# Minibinder mutations against cyclic pyranopterin monophosphate synthase

An arginine stands out at this site on cyclic pyranopterin monophosphate synthase, projecting from a helix that also presents isoleucines and a lysine. Alongside lies a target strand, which pairs with the fifth strand of an 85-residue minibinder. All structures and binding outcomes here are computer predictions, with nothing measured.

Target sequence: MSHSLTHLDHHGHAHMVDVSDKSPSKRTATARGVLTMKPETLSKILAGGLAKGDVLATARIAGIQAAKKTSDLIPLCHPLMLTKISVDITQLNECQLEVLCTCALSGKTGVEMEALTGVSVAALTLYDMCKAVDKGIVIENVQLLQKTGGKSGDWSAKNEPN

Starting binder: SAREAFFEKGKELAEKYGATHRYDEKGTLVVKSKNMKIEIANDGFMALVEVFENGGQVDAEDIDYQADDALEWLSELFEAVFANQ

A model of the two together, with the target as the first chain:
């Protein structure tokens, strides 16, 4: 079983993300970021009431494109042929959005920087589209959440001791 | 080509789940059933696959046409989106 699924159900059903791959060359990484804002700003984002249109859709696409351009931005990163890129944006609470970026490739190189870049640019896009109504938006907690594959094996932030 | 196979698979899956399908003016394959829509667009060596619920985008993913699991991934996406309507 070698696939990656994104959460697609808005009715409370959890989706399994399955990144298992029997090939030792499959590499994945997921990065996470959080945006904190005024509750009225977040309500406008979710209702689609901002002048710049669908903010969440625009940010997802921007993150996907940015992940592919990571080597243009991060000097020691090589160009990589990513095989999958997804960006997911969900509400955490009244004042916070969560951004996840998952990247995959078949090869020897990890994709942590691509995932982090995707999160970062999606978050910047959200800020840019919302700054007219909330300049105080904070982008925070940009971090690697997990990776799979490679010689060092799988890693997850949840499993790290405090 | 891997691109042609990916788009043909999208049409086959649409028919499997009883969804309508058509190409729009940009060559995007648009698949619809009830309140759900999948759009499959060419994005170079990758397909941009977007999922819409009630007209709003809820998911977006780029996948390489030549990835070993590309067709299986697409099948699983269609099942997730259309099988429980």

Each mutant is compared with the baseline, meaning the best design so far.

## Glu76Pro + Ala80Ile

Glu76Pro + Ala80Ile comes out far behind the starting design in the prediction. Both positions are in the binder's second helix, where Glu76 has no steady target contact and Ala80 only grazes target Leu8. The mutant cannot be placed reliably on the target. Proline may disrupt the helix, though neither mutation is tested alone.

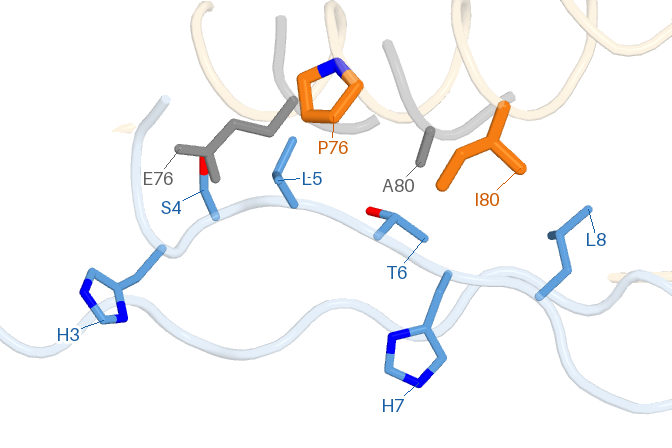
Ala80Ile and Glu76Pro near target His3 through Leu8, with old side chains in gray, new ones in orange and target residues in blue. Only one of the repeated predictions is pictured each time, with dashes for its possible hydrogen bonds; the description keeps to bonds found in a majority of the models.

## Met46Leu

Met46Leu is computed to be strongly unfavorable. From the binder's fourth strand, methionine rests against target Thr83 and Ile85, whereas leucine yields no dependable complex. Hydrophobicity alone seems insufficient, and the reach and flexibility of an unbranched chain may matter too.

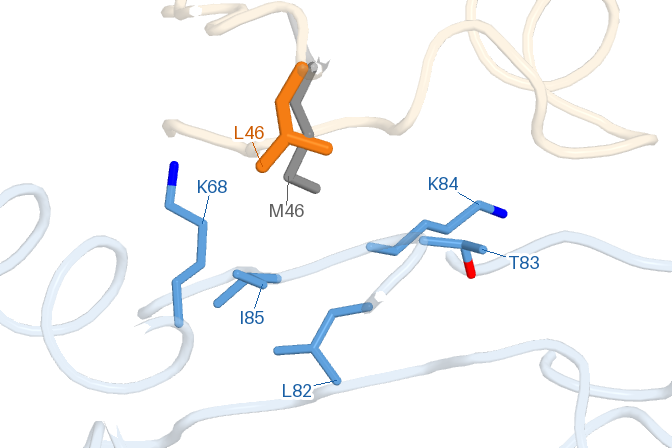
Met46Leu laid onto the baseline pose, beside target Lys68 and Leu82 through Ile85.

## Phe45Asn + Asp62Ala

The prediction puts Phe45Asn + Asp62Ala far ahead, and it becomes the baseline. In a binder loop, Phe45 has no lasting contact, while Asn45 brushes target Met81. On the fifth strand, Ala62 keeps the backbone hydrogen bond to target Ile85 but gives up aspartate's packing against Ile64 and Ile85 and its salt bridge to Lys68. Binder Met46 now packs against that lysine.

Holding a carboxylate against isoleucines may cost more than the salt bridge repays, but the credit cannot be divided between the two mutations.

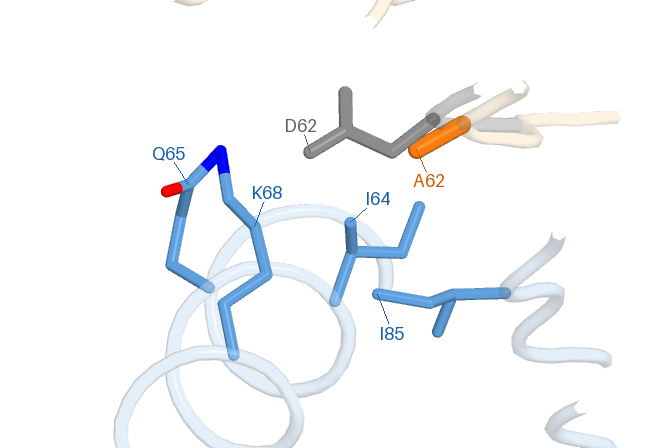
Asp62Ala among target Ile64, Gln65, Lys68 and Ile85.

## Ala60Thr

Ala60Thr falls behind in the prediction. This fifth-strand alanine sits against target Arg60, and threonine reaches Ile64 as well. However, the binder shifts and its Glu50 loses contact with target Ile61, suggesting that the branched side chain fits only at a cost elsewhere.

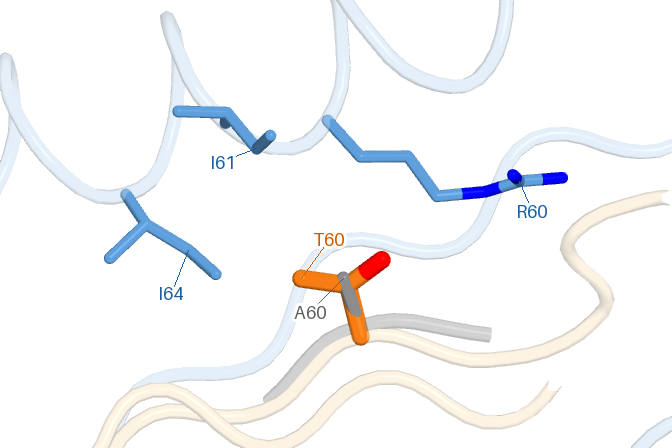
Ala60Thr facing target Arg60, Ile61 and Ile64.

## Ile63Tyr

With Ile63Tyr the prediction is essentially unchanged, so isoleucine stays. Either side chain packs from the fifth strand against target Lys84, but the mutant loses the salt bridge between that lysine and binder Asp69. The ring appears tolerated without a net benefit.

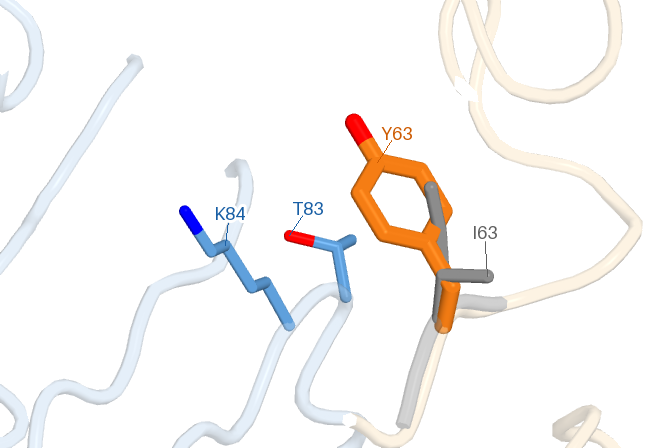
Ile63Tyr beside target Thr83 and Lys84.

## Gln57Met

Gln57Met is computed to be unfavorable. Glutamine, early in the fifth strand, contacts target Ala57 and hydrogen-bonds to Arg60 through both backbone and side chain. Methionine keeps the backbone bond and spreads across target Ala57, Arg60 and Ile61 as the pose moves. The added packing apparently fails to replace the amide's bond to arginine.

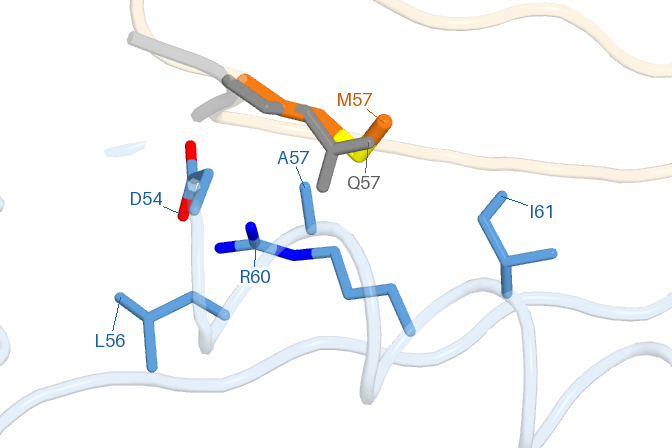
Gln57Met with target Ala57, Arg60 and Ile61.

## Val58Ile

Val58Ile comes out about level in the prediction and is not kept. The fifth-strand valine only skims target Arg60, while isoleucine meets target Leu8 and His10 in a shifted pose. These contacts lie outside the main site and bring no evident advantage.

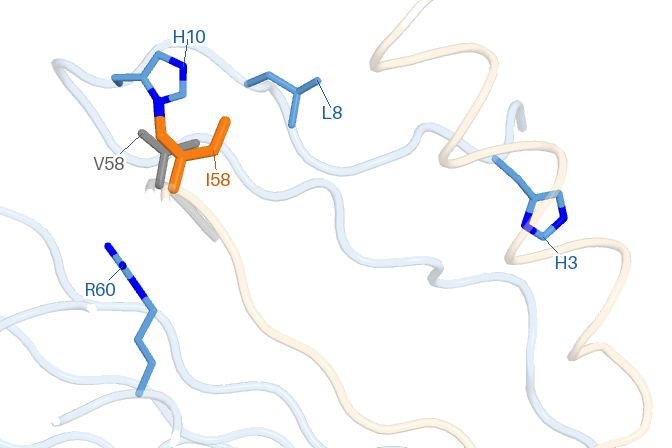
Val58Ile with target His3, Leu8, His10 and Arg60.

## Ile63Leu

In the prediction, Ile63Leu trails the baseline. Isoleucine's packing against target Lys84 dwindles to glancing contact with Thr83 and Lys84, and the lysine switches its salt bridge from binder Asp69 to Glu61. Leucine may cover the lysine less well than isoleucine or tyrosine, both of which also suit strands better.

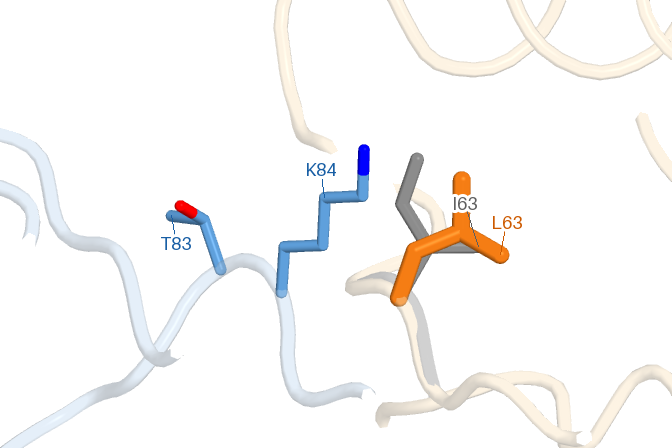
Ile63Leu next to target Thr83 and Lys84.

## Ala60Ser

Ala60Ser is computed to be highly unfavorable. Alanine's packing against target Arg60 gives way to marginal contacts with Arg60, Ile64, Ser86 and Val87. The binder moves, bringing its Glu76 against target Ser2. A hydroxyl is probably poorly accommodated in this partly nonpolar spot, and threonine's extra methyl may explain its milder penalty.

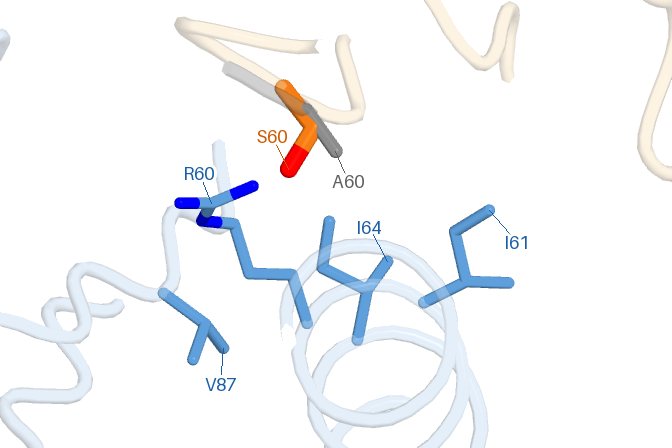
Ala60Ser among target Arg60, Ile61, Ile64 and Val87.

## Asp64Asn

Asp64Asn comes out ahead in the prediction and is carried forward. At this end of the fifth strand, both residues pack against target Thr83 and pair with its backbone. Asparagine adds a hydrogen bond to the backbone of target Leu82. The likely reason is that an amide can donate to a carbonyl oxygen, which a charged aspartate cannot.

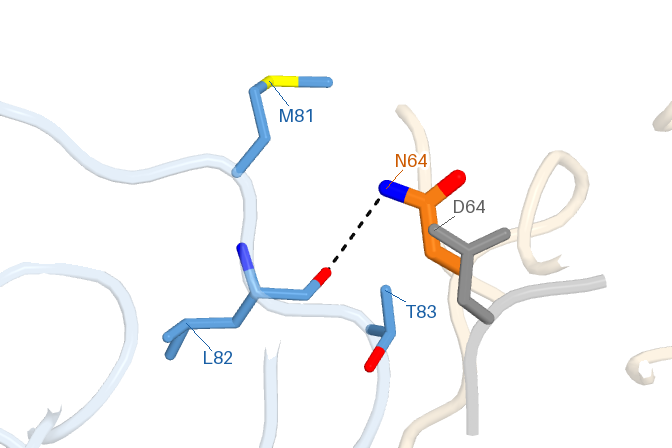
Asp64Asn alongside target Met81, Leu82 and Thr83.

## Asp59His + Ala60Phe

Asp59His + Ala60Phe lands far behind in the prediction. Histidine removes a fifth-strand negative charge near target Asp88, which it scarcely contacts. Phenylalanine extends alanine's packing from target Arg60 to Ile61 and Ile64, but the pose changes. Binder Leu48 and Glu50 leave target Ile61, and binder Gln57 loses its backbone bond to Arg60. The ring plausibly wedges the surfaces apart, although its effect is not isolated.

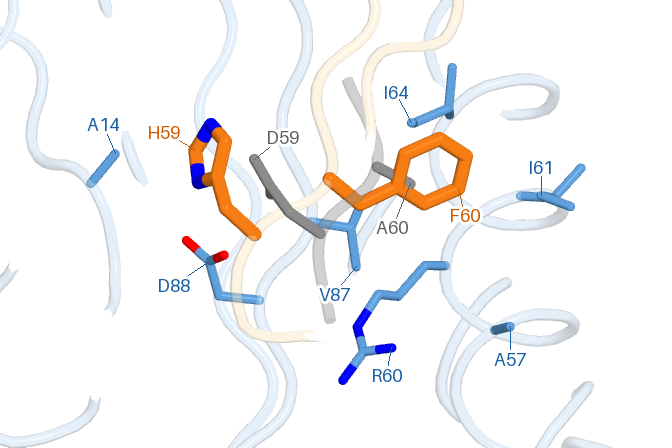
Ala60Phe and Asp59His with target Arg60, Ile61, Ile64 and Asp88.

## Asn45Tyr + Met46Gln

The computed effect of Asn45Tyr + Met46Gln is unfavorable. Tyrosine makes fuller contact with target Met81 than asparagine does and bonds to the Leu82 backbone. Glutamine stays against target Lys68, but trades methionine's packing against Leu82 and Ile85 for hydrogen bonds to Lys68 and the Leu82 backbone. The binder shifts, and its Asn64 loses its own bond to Leu82. The new polar contacts seem not to repay what they displace.

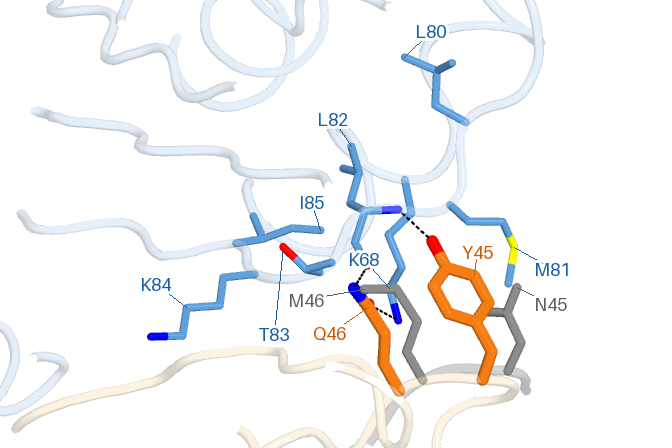
Met46Gln and Asn45Tyr near target Lys68 and Leu80 through Ile85.

## Met46Gln + Ala62Arg + Ile63Asn

Met46Gln + Ala62Arg + Ile63Asn is computed to be severely unfavorable. In the baseline, these binder positions supply nonpolar packing against target Lys68, Leu82, Lys84 and Ile85. Making them all polar or charged leaves no trustworthy pose, so contacts cannot show which mutation matters most.

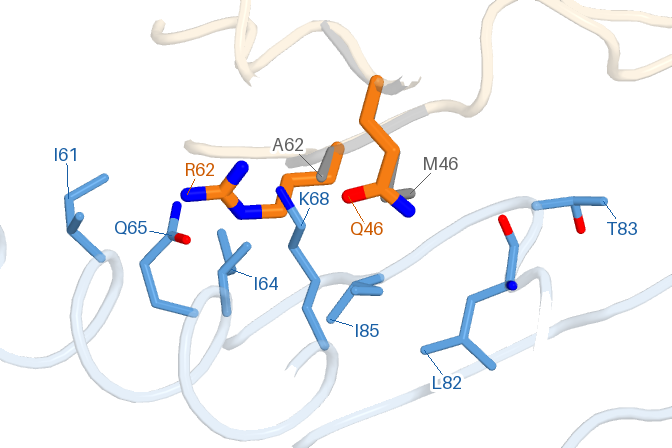
Ala62Arg and Met46Gln laid onto the baseline pose, near target Ile64, Lys68, Leu82 and Ile85.

## Gly56Arg

Gly56Arg is computed to be favorable and joins the baseline. Glycine, at the near end of the fifth strand, makes no consistent target contact. Arginine lies against target Asp54, forms a salt bridge with it and hydrogen-bonds to the backbones of Ile45 and Leu46. Its long, positive side chain appears well matched to an acid beside the carbonyls at a helix end.

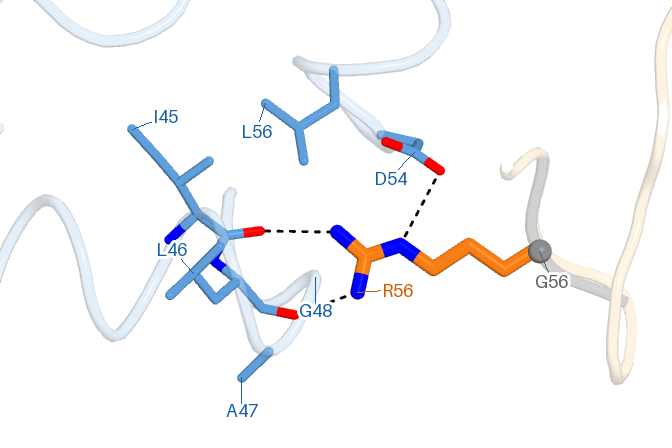
Gly56Arg with target Ile45, Leu46 and Asp54.

## Ala62Lys

Ala62Lys drops far behind in the prediction. Alanine pairs with the backbone of target Ile85, while the lysine mutant has no reliable placement. Crowding beside the paired strands and repulsion from target Lys68 are both plausible. Together with the aspartate and arginine variants, this suggests that the position prefers a small, uncharged residue.

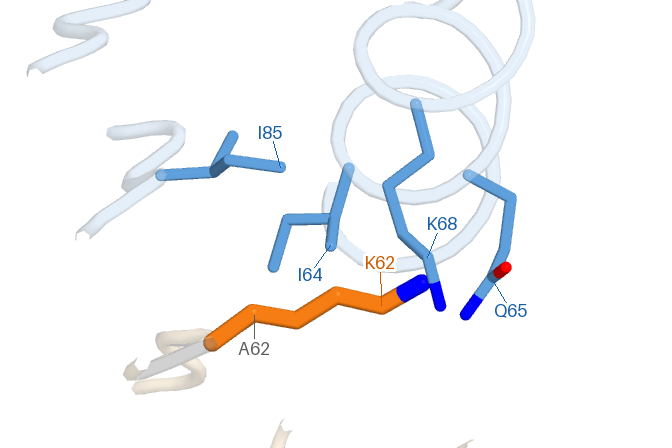
Ala62Lys laid onto the baseline pose, among target Ile64, Gln65, Lys68 and Ile85.

## Asp59Met + Ile63Tyr + Leu77Ile

Asp59Met + Ile63Tyr + Leu77Ile moves ahead in the prediction, and all three are kept. Met59 lightly touches target Arg60 and removes the like charge near target Asp88. Tyr63 maintains packing against target Lys84, while position 77, in the binder's second helix, has no steady target contact before or after.

Elsewhere, target Lys84 exchanges its salt bridge with binder Asp69 for one with Glu61, which itself now sits near target Asp88. Binder Trp73 gains packing against target Thr83, and binder Asn45 loses it against Met81. Since Ile63Tyr alone is neutral on an earlier baseline, charge relief at position 59 is a reasonable explanation, but an unproven one.

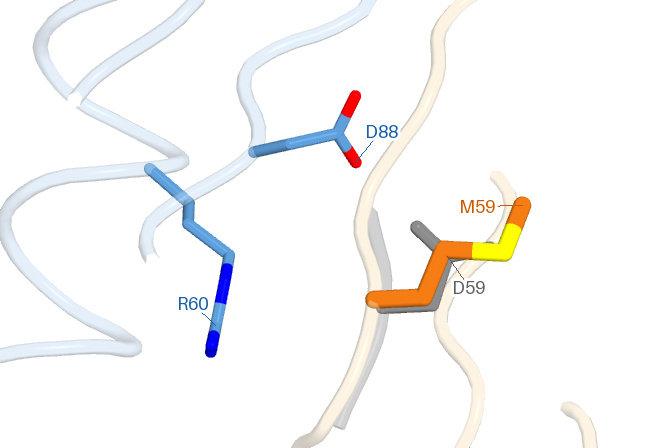
Asp59Met with target Arg60 and Asp88.

## The resulting design

The best design overall carries Phe45Asn + Gly56Arg + Asp59Met + Asp62Ala + Ile63Tyr + Asp64Asn + Leu77Ile. It comes out far ahead of the start in the prediction, with a confidently modelled interface.

Final binder: SAREAFFEKGKELAEKYGATHRYDEKGTLVVKSKNMKIEIANDGNMALVEVFENGRQVMAEAYNYQADDALEWLSEIFEAVFANQ

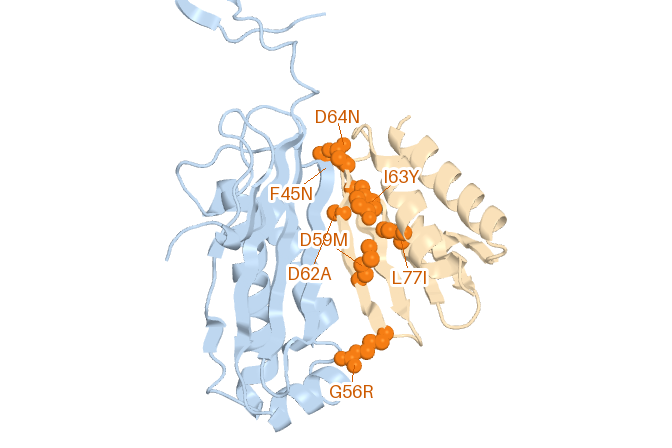
The whole final complex, with the target in pale blue, the binder in pale orange and side chains that differ from the start as orange spheres.

## What this target wants from a binder

The predictions favor a binder strand that pairs through positions 62 and 64 with the backbone of target Ile85 and Thr83. Alanine is preferred at binder positions 60 and 62, close to the target helix. Hydrogen-bond donors suit the strand's ends: arginine at 56 for target Asp54 and nearby backbone, glutamine at 57 for target Arg60, and asparagine at 64 for the target Leu82 backbone.

Around this strand, the favored designs keep binder Met46 against target Lys68 and Ile85, and isoleucine or tyrosine at 63 against target Lys84. A neutral residue at 59 may help near target Asp88. Binder Asp43, bonding to target Gln65 and Lys68, and Leu48, resting on target Ile61, also contribute contacts but are untested by mutation.

The predictions argue against hydroxyls and probably bulk at binder position 60, charged side chains at 62, leucine at 46 or 63, methionine at 57, and possibly proline in the second helix. Extra contacts that push the binder out of its existing ones bring no predicted gain.